# A nanobody against an Ensifer response regulator

Target, a response regulator from Ensifer: MFVTEGRSVLVLEDEPIIALDLEELLAEAGFEIVQVFSACADAAAWLEANTPQLGILDPRVRDGFCTSIAQTLLERSVPFIVYSGQAPAPDDETSSVFSKGIFLTKPCRPDILLNAIATETLRTG

Starting binder, a nanobody (VHH): EVQLVESGGGTVQPGGSLRLSCEVSGTIYSILFVGWDRQAPGKQRELVATILGEKYSVYADSVKGRFAISRDKDKNTVYLEMNNLKPEDTAVYYCDVVHEASPKRPLEKSWGQGTQVTVSS

Folding the sequences together gives this model.
Amino acid sequence: MFVTEGRSVLVLEDEPIIALDLEELLAEAGFEIVQVFSACADAAAWLEANTPQLGILDPRVRDGFCTSIAQTLLERSVPFIVYSGQAPAPDDETSSVFSKGIFLTKPCRPDILLNAIATETLRTG
Amino acid sequence: EVQLVESGGGTVQPGGSLRLSCEVSGTIYSILFVGWDRQAPGKQRELVATILGEKYSVYADSVKGRFAISRDKDKNTVYLEMNNLKPEDTAVYYCDVVHEASPKRPLEKSWGQGTQVTVSS
């Protein structure tokens, strides 16, 4: 019984150019299944039947903060990278769940992003 | 199950070179990432060099230009060429792999017992 897709990444990103760049980079890094969502609700629906190996999350997308997505990944022991245009606010309750991932500020050089992906993937298990 | 056996560690003077090898064996359908991390005494384990998929290699900033990772897929062996070694490179070096044991199963991580590299005069 499969509950987790191998070589899969959940991407939460509502900027289409950034999402495309991430899809291309992830495919070349060996992730065969890249699920991109621009809204928290769509990612949440996908997670009802699927579990990715890695998350790359913009914490705020079209329909608000995606704290529930990060929380679901934490509960399933799925590592994630927080890929945001802004540094996290220090006293924000939503930032506490996102602090469990590696934080990267976009735009980010591909080698820095690949390093973070390798680090998070190699640290799980 | 997967086994990784590291070799090639030792003691070398500053500026010296070493070549680490890692033989990967066991039940593997495919390898996603394979590489090396290291842990110095009292420090956190850090990524040194990793091959991602078939096209990318990433390196820690502290080793860029001095270390080179390569893989022999026919022998399922990973190499780390370490040149111009410095005292701060002293650590236990671990080979690790993220892999699939069979199609569509979750990725698994395995690592070896490590090999000591010591750079001292």

The target site combined helical stretches at Leu25–Ala29 and Pro110–Arg123 with loops carrying Arg7, Phe31, Gln53 and Pro79. Numbering runs sequentially along each chain, not by an antibody scheme. All structures, and all judgments of whether binding rose, fell or held, were computed rather than measured.

## The CDR2 and CDR3 loops

The starting binder had no reliable pose, so the first design, Glu100→Pro in CDR3, replaced a residue with no assignable partners. Our model suggested that it hindered recognition. No pose emerged to explain why, and the start remained the running best.

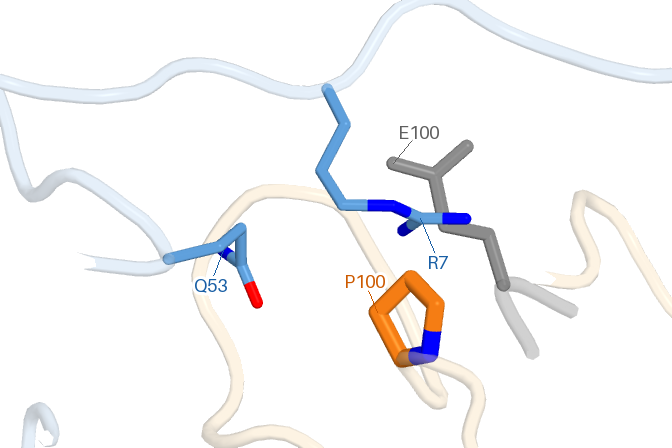
Glu100→Pro near target Arg7 and Gln53, with the old binder laid onto the new pose, the old side chain gray, the new one orange and target residues blue. Here and below, any dashes link polar atoms that lie close in one sampled model; the discussion ignores those that don't recur across predictions.

Gly53→Leu + Leu107→Val altered CDR2 and CDR3, again with no contacts to go on. The pair seemed to hurt predicted binding. The binder still had no settled position, and both swaps were dropped.

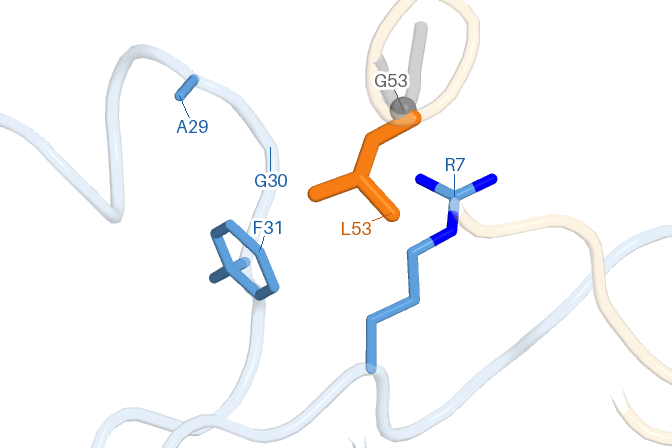
Gly53→Leu near target Arg7, Ala29, Gly30 and Phe31, with the old binder laid onto the new pose.

## CDR2 and the target helices

Tyr56→Trp enlarged a CDR2 aromatic whose partners were likewise unknown. Checked in silico, it looked like an upgrade and became the running best. A convincing pose appeared, with Trp56 against target Leu25, Glu28, Pro110 and Leu114 and hydrogen-bonded to Glu28. The indole probably suited this spot by combining a broad nonpolar face with a hydrogen-bond donor.

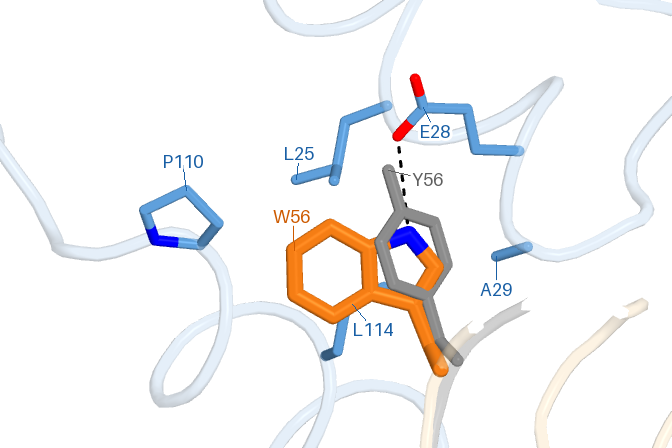
Tyr56→Trp with target Leu25, Glu28, Ala29, Pro110 and Leu114.

Next came Leu52→Phe + Glu100→Ala. Leu52 had rested on target Ala29 and Leu114, while Glu100 formed a salt bridge with target Arg7. With both swaps, the binder was predicted to bind more tightly, and they were kept. Phe52 extended its reach to target Ile117 and Ala118, whereas Ala100 found no stable partner. Better hydrophobic coverage may have outweighed the lost salt bridge, though neither swap was tested alone.

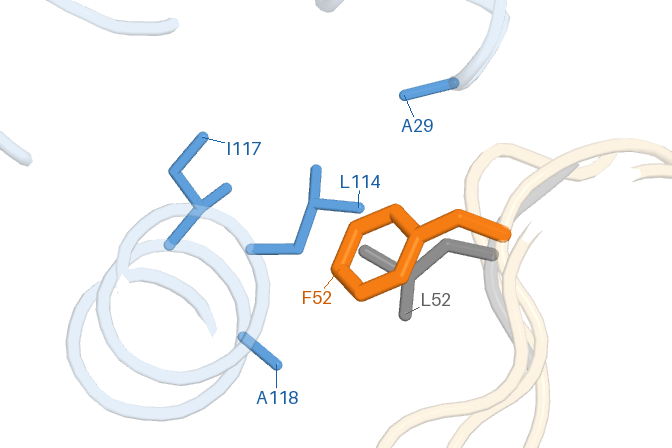
Leu52→Phe with target Ala29, Leu114, Ile117 and Ala118.

Phe52→Ile then replaced the ring covering that patch. Our model suggested that it severely hindered recognition, so Phe52 stayed. The binder no longer docked convincingly. Since leucine had supported a pose, hydrophobicity alone was apparently insufficient, and isoleucine's branching next to the backbone may have fitted badly.

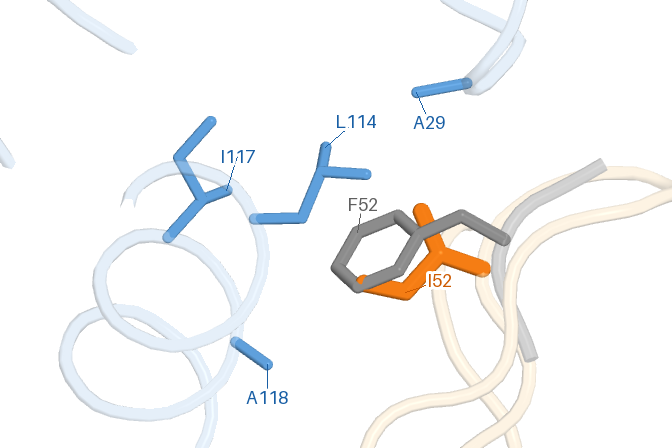
Phe52→Ile with target Ala29, Leu114, Ile117 and Ala118.

## CDR3 and the target loops

In Ala101→Gly + Leu107→Ile, the alanine had no lasting contact and the leucine lay against target Gln53. The change seemed to help in the model and became the running best. Ile107 added target Thr121, and Gly101 grazed target Arg7, although the binder lost backbone hydrogen bonds to Arg7 and Gln53. Better packing or a more pliable loop could have been responsible.

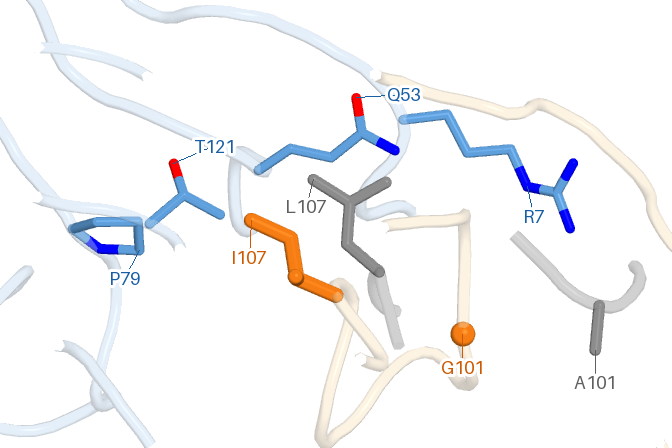
Leu107→Ile + Ala101→Gly with target Arg7, Gln53, Pro79 and Thr121.

## Positions 52 to 56

Phe52→Trp + Trp56→Tyr changed both CDR2 aromatics. Phe52 had touched target Ala29, Phe31, Leu114 and Ala118, and Trp56 still spanned target Leu25, Glu28, Pro110 and Leu114. In silico, this looked like a major downgrade and was discarded. The pose shifted: Trp52 traded Phe31 for Ile117, and Tyr56 kept the Glu28 hydrogen bond but traded Pro110 for Ala29. The larger ring at 52 may have displaced the loop, but the two effects could not be separated.

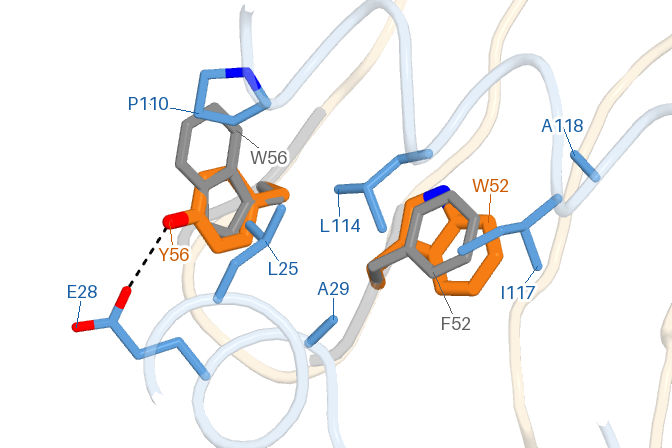
Trp56→Tyr + Phe52→Trp with target Leu25, Glu28, Ala29, Pro110, Leu114, Ile117 and Ala118.

Phe52→Asn + Gly53→Leu + Lys55→Arg replaced the same phenylalanine, a glycine hydrogen-bonded backbone to backbone with target Ala29, and a lysine lying against target Glu28. With these swaps, predicted binding was far weaker, and none was kept. No dependable pose remained. A polar amide on the hydrophobic patch, or added bulk where the backbones met, could each have contributed.

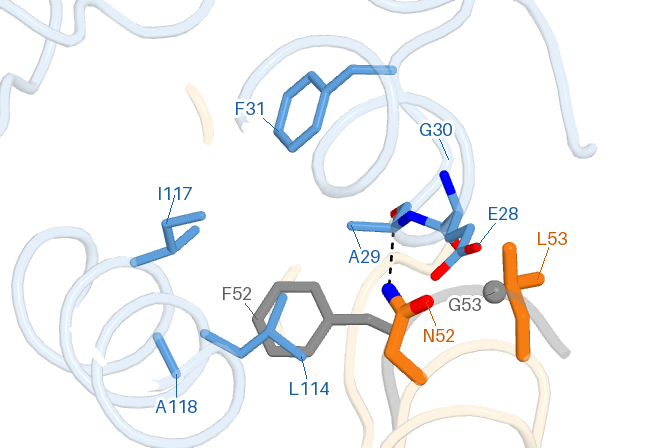
Phe52→Asn + Gly53→Leu with target Glu28, Ala29, Gly30, Phe31, Leu114, Ile117 and Ala118.

## CDR1 and the base of CDR3

Ser30→Arg lengthened a CDR1 residue that only brushed target Arg7. Our model suggested that it left recognition essentially unchanged, and the running best stood. Arg30 did form a salt bridge with target Glu32, but an exposed ion pair may barely repay the cost of shedding water and ordering a long side chain.

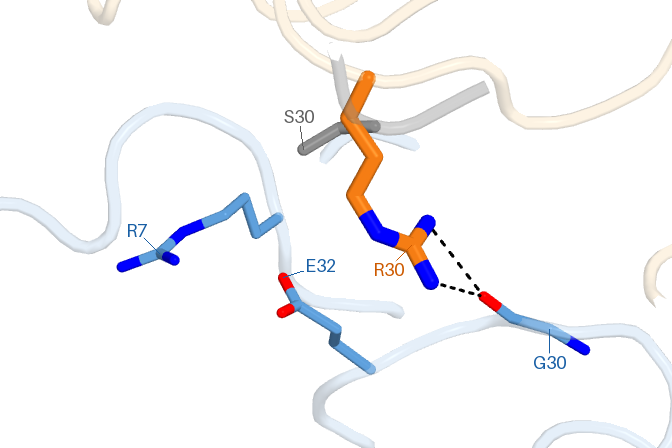
Ser30→Arg with target Arg7, Gly30 and Glu32.

Asp96→Val removed a carboxylate that sat against target Leu122. The change seemed to help predicted binding and was carried forward. Val96 itself made only glancing contact with Leu122, while binder Leu47 gained contact with that leucine and binder Val98 lost it. The benefit plausibly came from clearing a charge away from a nonpolar surface.

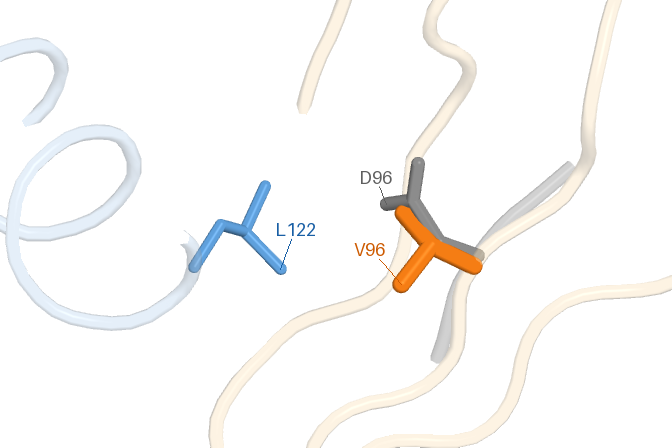
Asp96→Val with target Leu122.

## Position 107 and the target's Gln53

Ile107→Leu reverted a residue that by now touched target Gln53, Pro79 and Thr121. Computationally it looked like a downgrade, so isoleucine stayed. Leu107 retained only Gln53, and binder Leu32 and Ala100 lost their contacts with that glutamine. As the two residues are isomers, this pointed to shape as the deciding factor.

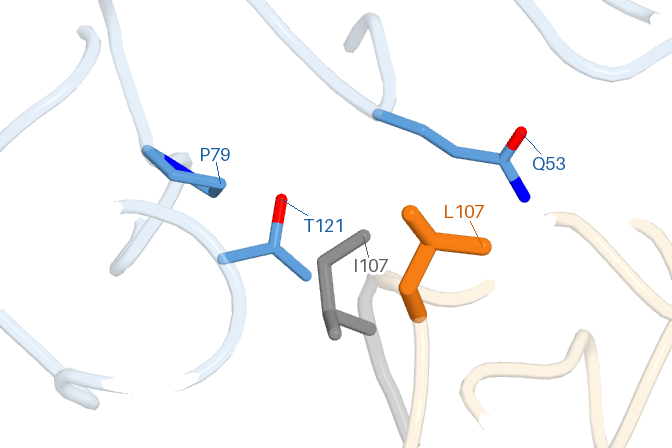
Ile107→Leu with target Gln53, Pro79 and Thr121.

Trp56→Tyr + Ile107→Leu paired that reversion with replacement of the indole on target Leu25, Glu28, Pro110 and Leu114. The binder was predicted to bind less tightly, and the design was set aside. Tyr56 kept the hydrogen bond but missed Pro110, and Leu107 again reached only Gln53. Because the leucine had been unfavorable alone, tyrosine's share was uncertain.

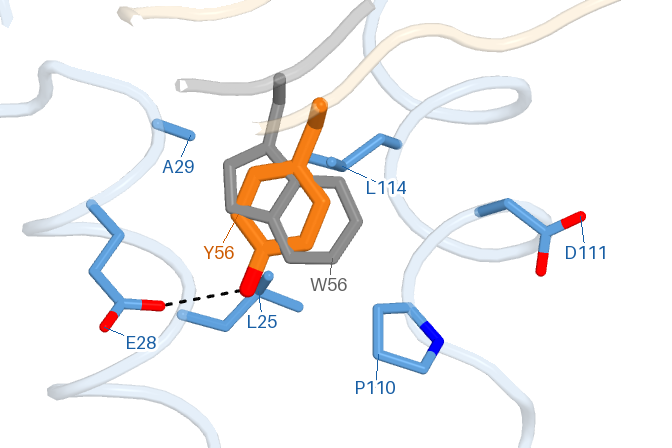
Trp56→Tyr with target Leu25, Glu28, Ala29, Pro110, Asp111 and Leu114.

## Position 100 and the target's Arg7

Lys55→Ile + Ala100→Leu replaced a lysine now salt-bridged to target Glu28 and an alanine touching target Gln53. Our model suggested that the pair hindered recognition, and neither was kept. Ile55 still met Glu28 but could not pair with its charge. Leu100 touched target Arg7 instead of Gln53, and binder Pro106 lost target Thr51 and Val78. Either the missing salt bridge or the disturbed CDR3 could have explained the result.

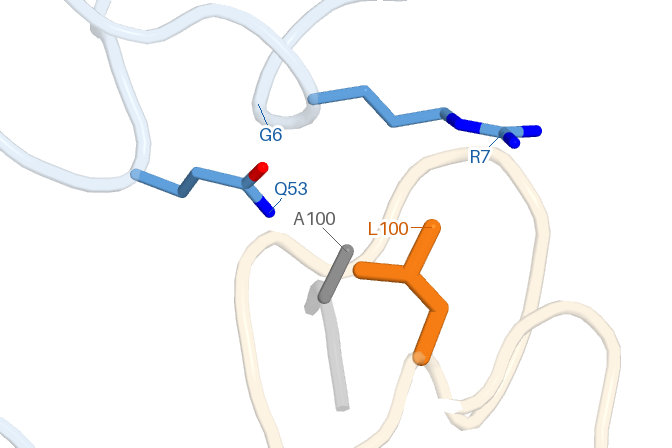
Ala100→Leu with target Gly6, Arg7 and Gln53.

In Ser30→Arg + His99→Arg + Ala100→Val, the serine had rested on target Arg7, the histidine had no steady partner, and the alanine lay on target Gln53. The change seemed to help in the model, giving a new running best. Val100 touched both Arg7 and Gln53, Arg30 skimmed target Glu5 and Arg7, and Arg99 made no lasting contact. Binder Thr50 also gained target Ala118, and binder Tyr59 a backbone hydrogen bond to target Asn115. Valine's fit was a plausible cause, but it was never isolated.

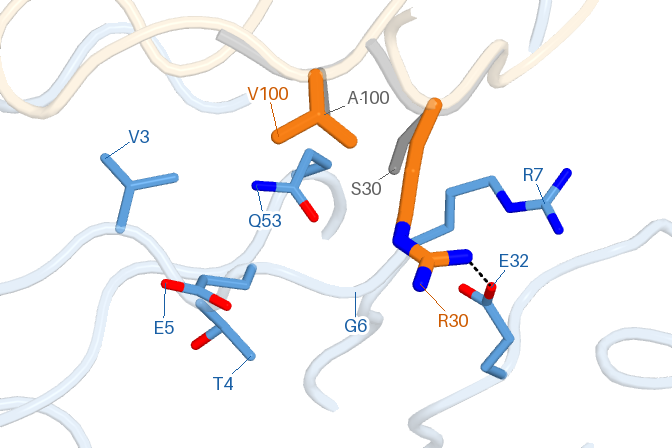
Ala100→Val + Ser30→Arg with target Val3, Glu5, Arg7, Glu32 and Gln53.

Phe33→Thr + Val100→Phe + Pro103→Val altered three contacts: Phe33 on target Ala118, Thr121 and Leu122, Val100 on target Arg7 and Gln53, and Pro103 on target Val3. In silico, it looked like a severe downgrade and was rejected. Phe100 added target Phe31, but Thr33 and Val103 held no steady contacts. Stripping the aromatic from the helix was a likely cost, though crowding at 100 or losing the rigid proline could also have mattered.

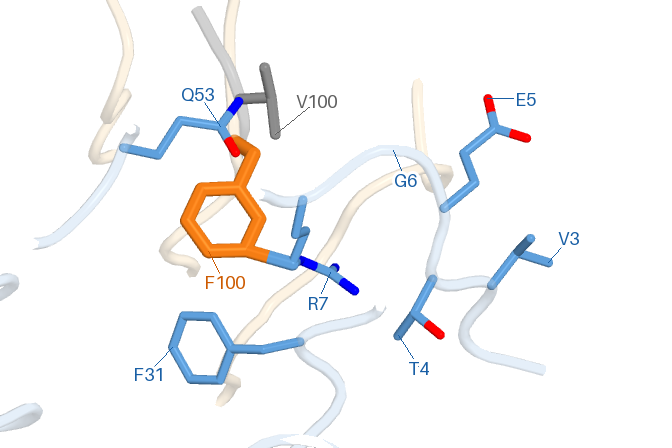
Val100→Phe with target Val3, Glu5, Arg7, Phe31 and Gln53.

## The resulting interface

The best design overall carried Ser30→Arg + Leu52→Phe + Tyr56→Trp + Asp96→Val + His99→Arg + Glu100→Val + Ala101→Gly + Leu107→Ile. It had a confidently modelled interface and was predicted to bind far better than the start.

Its sequence: EVQLVESGGGTVQPGGSLRLSCEVSGTIYRILFVGWDRQAPGKQRELVATIFGEKWSVYADSVKGRFAISRDKDKNTVYLEMNNLKPEDTAVYYCVVVRVGSPKRPIEKSWGQGTQVTVSS

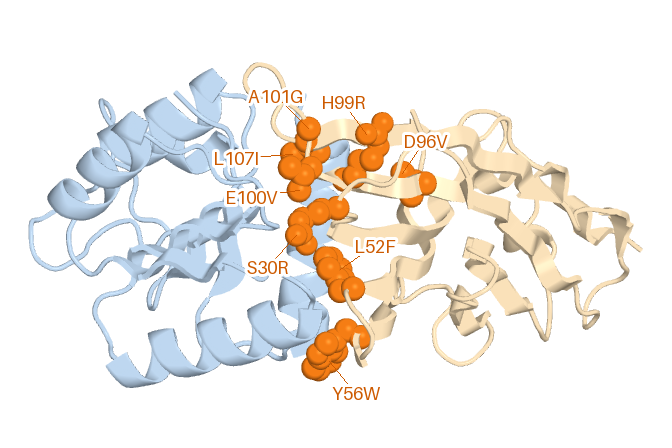
The whole final complex, with the target pale blue, the binder pale orange and side chains that differ from the start as orange spheres.

The predictions favored hydrophobic coverage of the target helices, with shape mattering as much as greasiness. Single swaps gave the clearest support to binder Trp56 beside target Leu25, Glu28 and Pro110, Phe52 over target Ala29 and Leu114–Ala118, Ile107 between target Gln53, Pro79 and Thr121, and an uncharged, nonpolar residue at 96 near target Leu122.

On evidence from combined swaps only, they also favored the aromatic Phe33 on the helix, Gly53 at the backbone contact with target Ala29, positively charged Lys55 opposite target Glu28, and compact Val100 between target Arg7 and Gln53.

The models argued against isoleucine at binder position 52, leucine at 107 and aspartate at 96, and less directly against polar or oversized residues at 52 and bulk at 53 or 100. An extra salt bridge from binder position 30 brought no predicted gain by itself.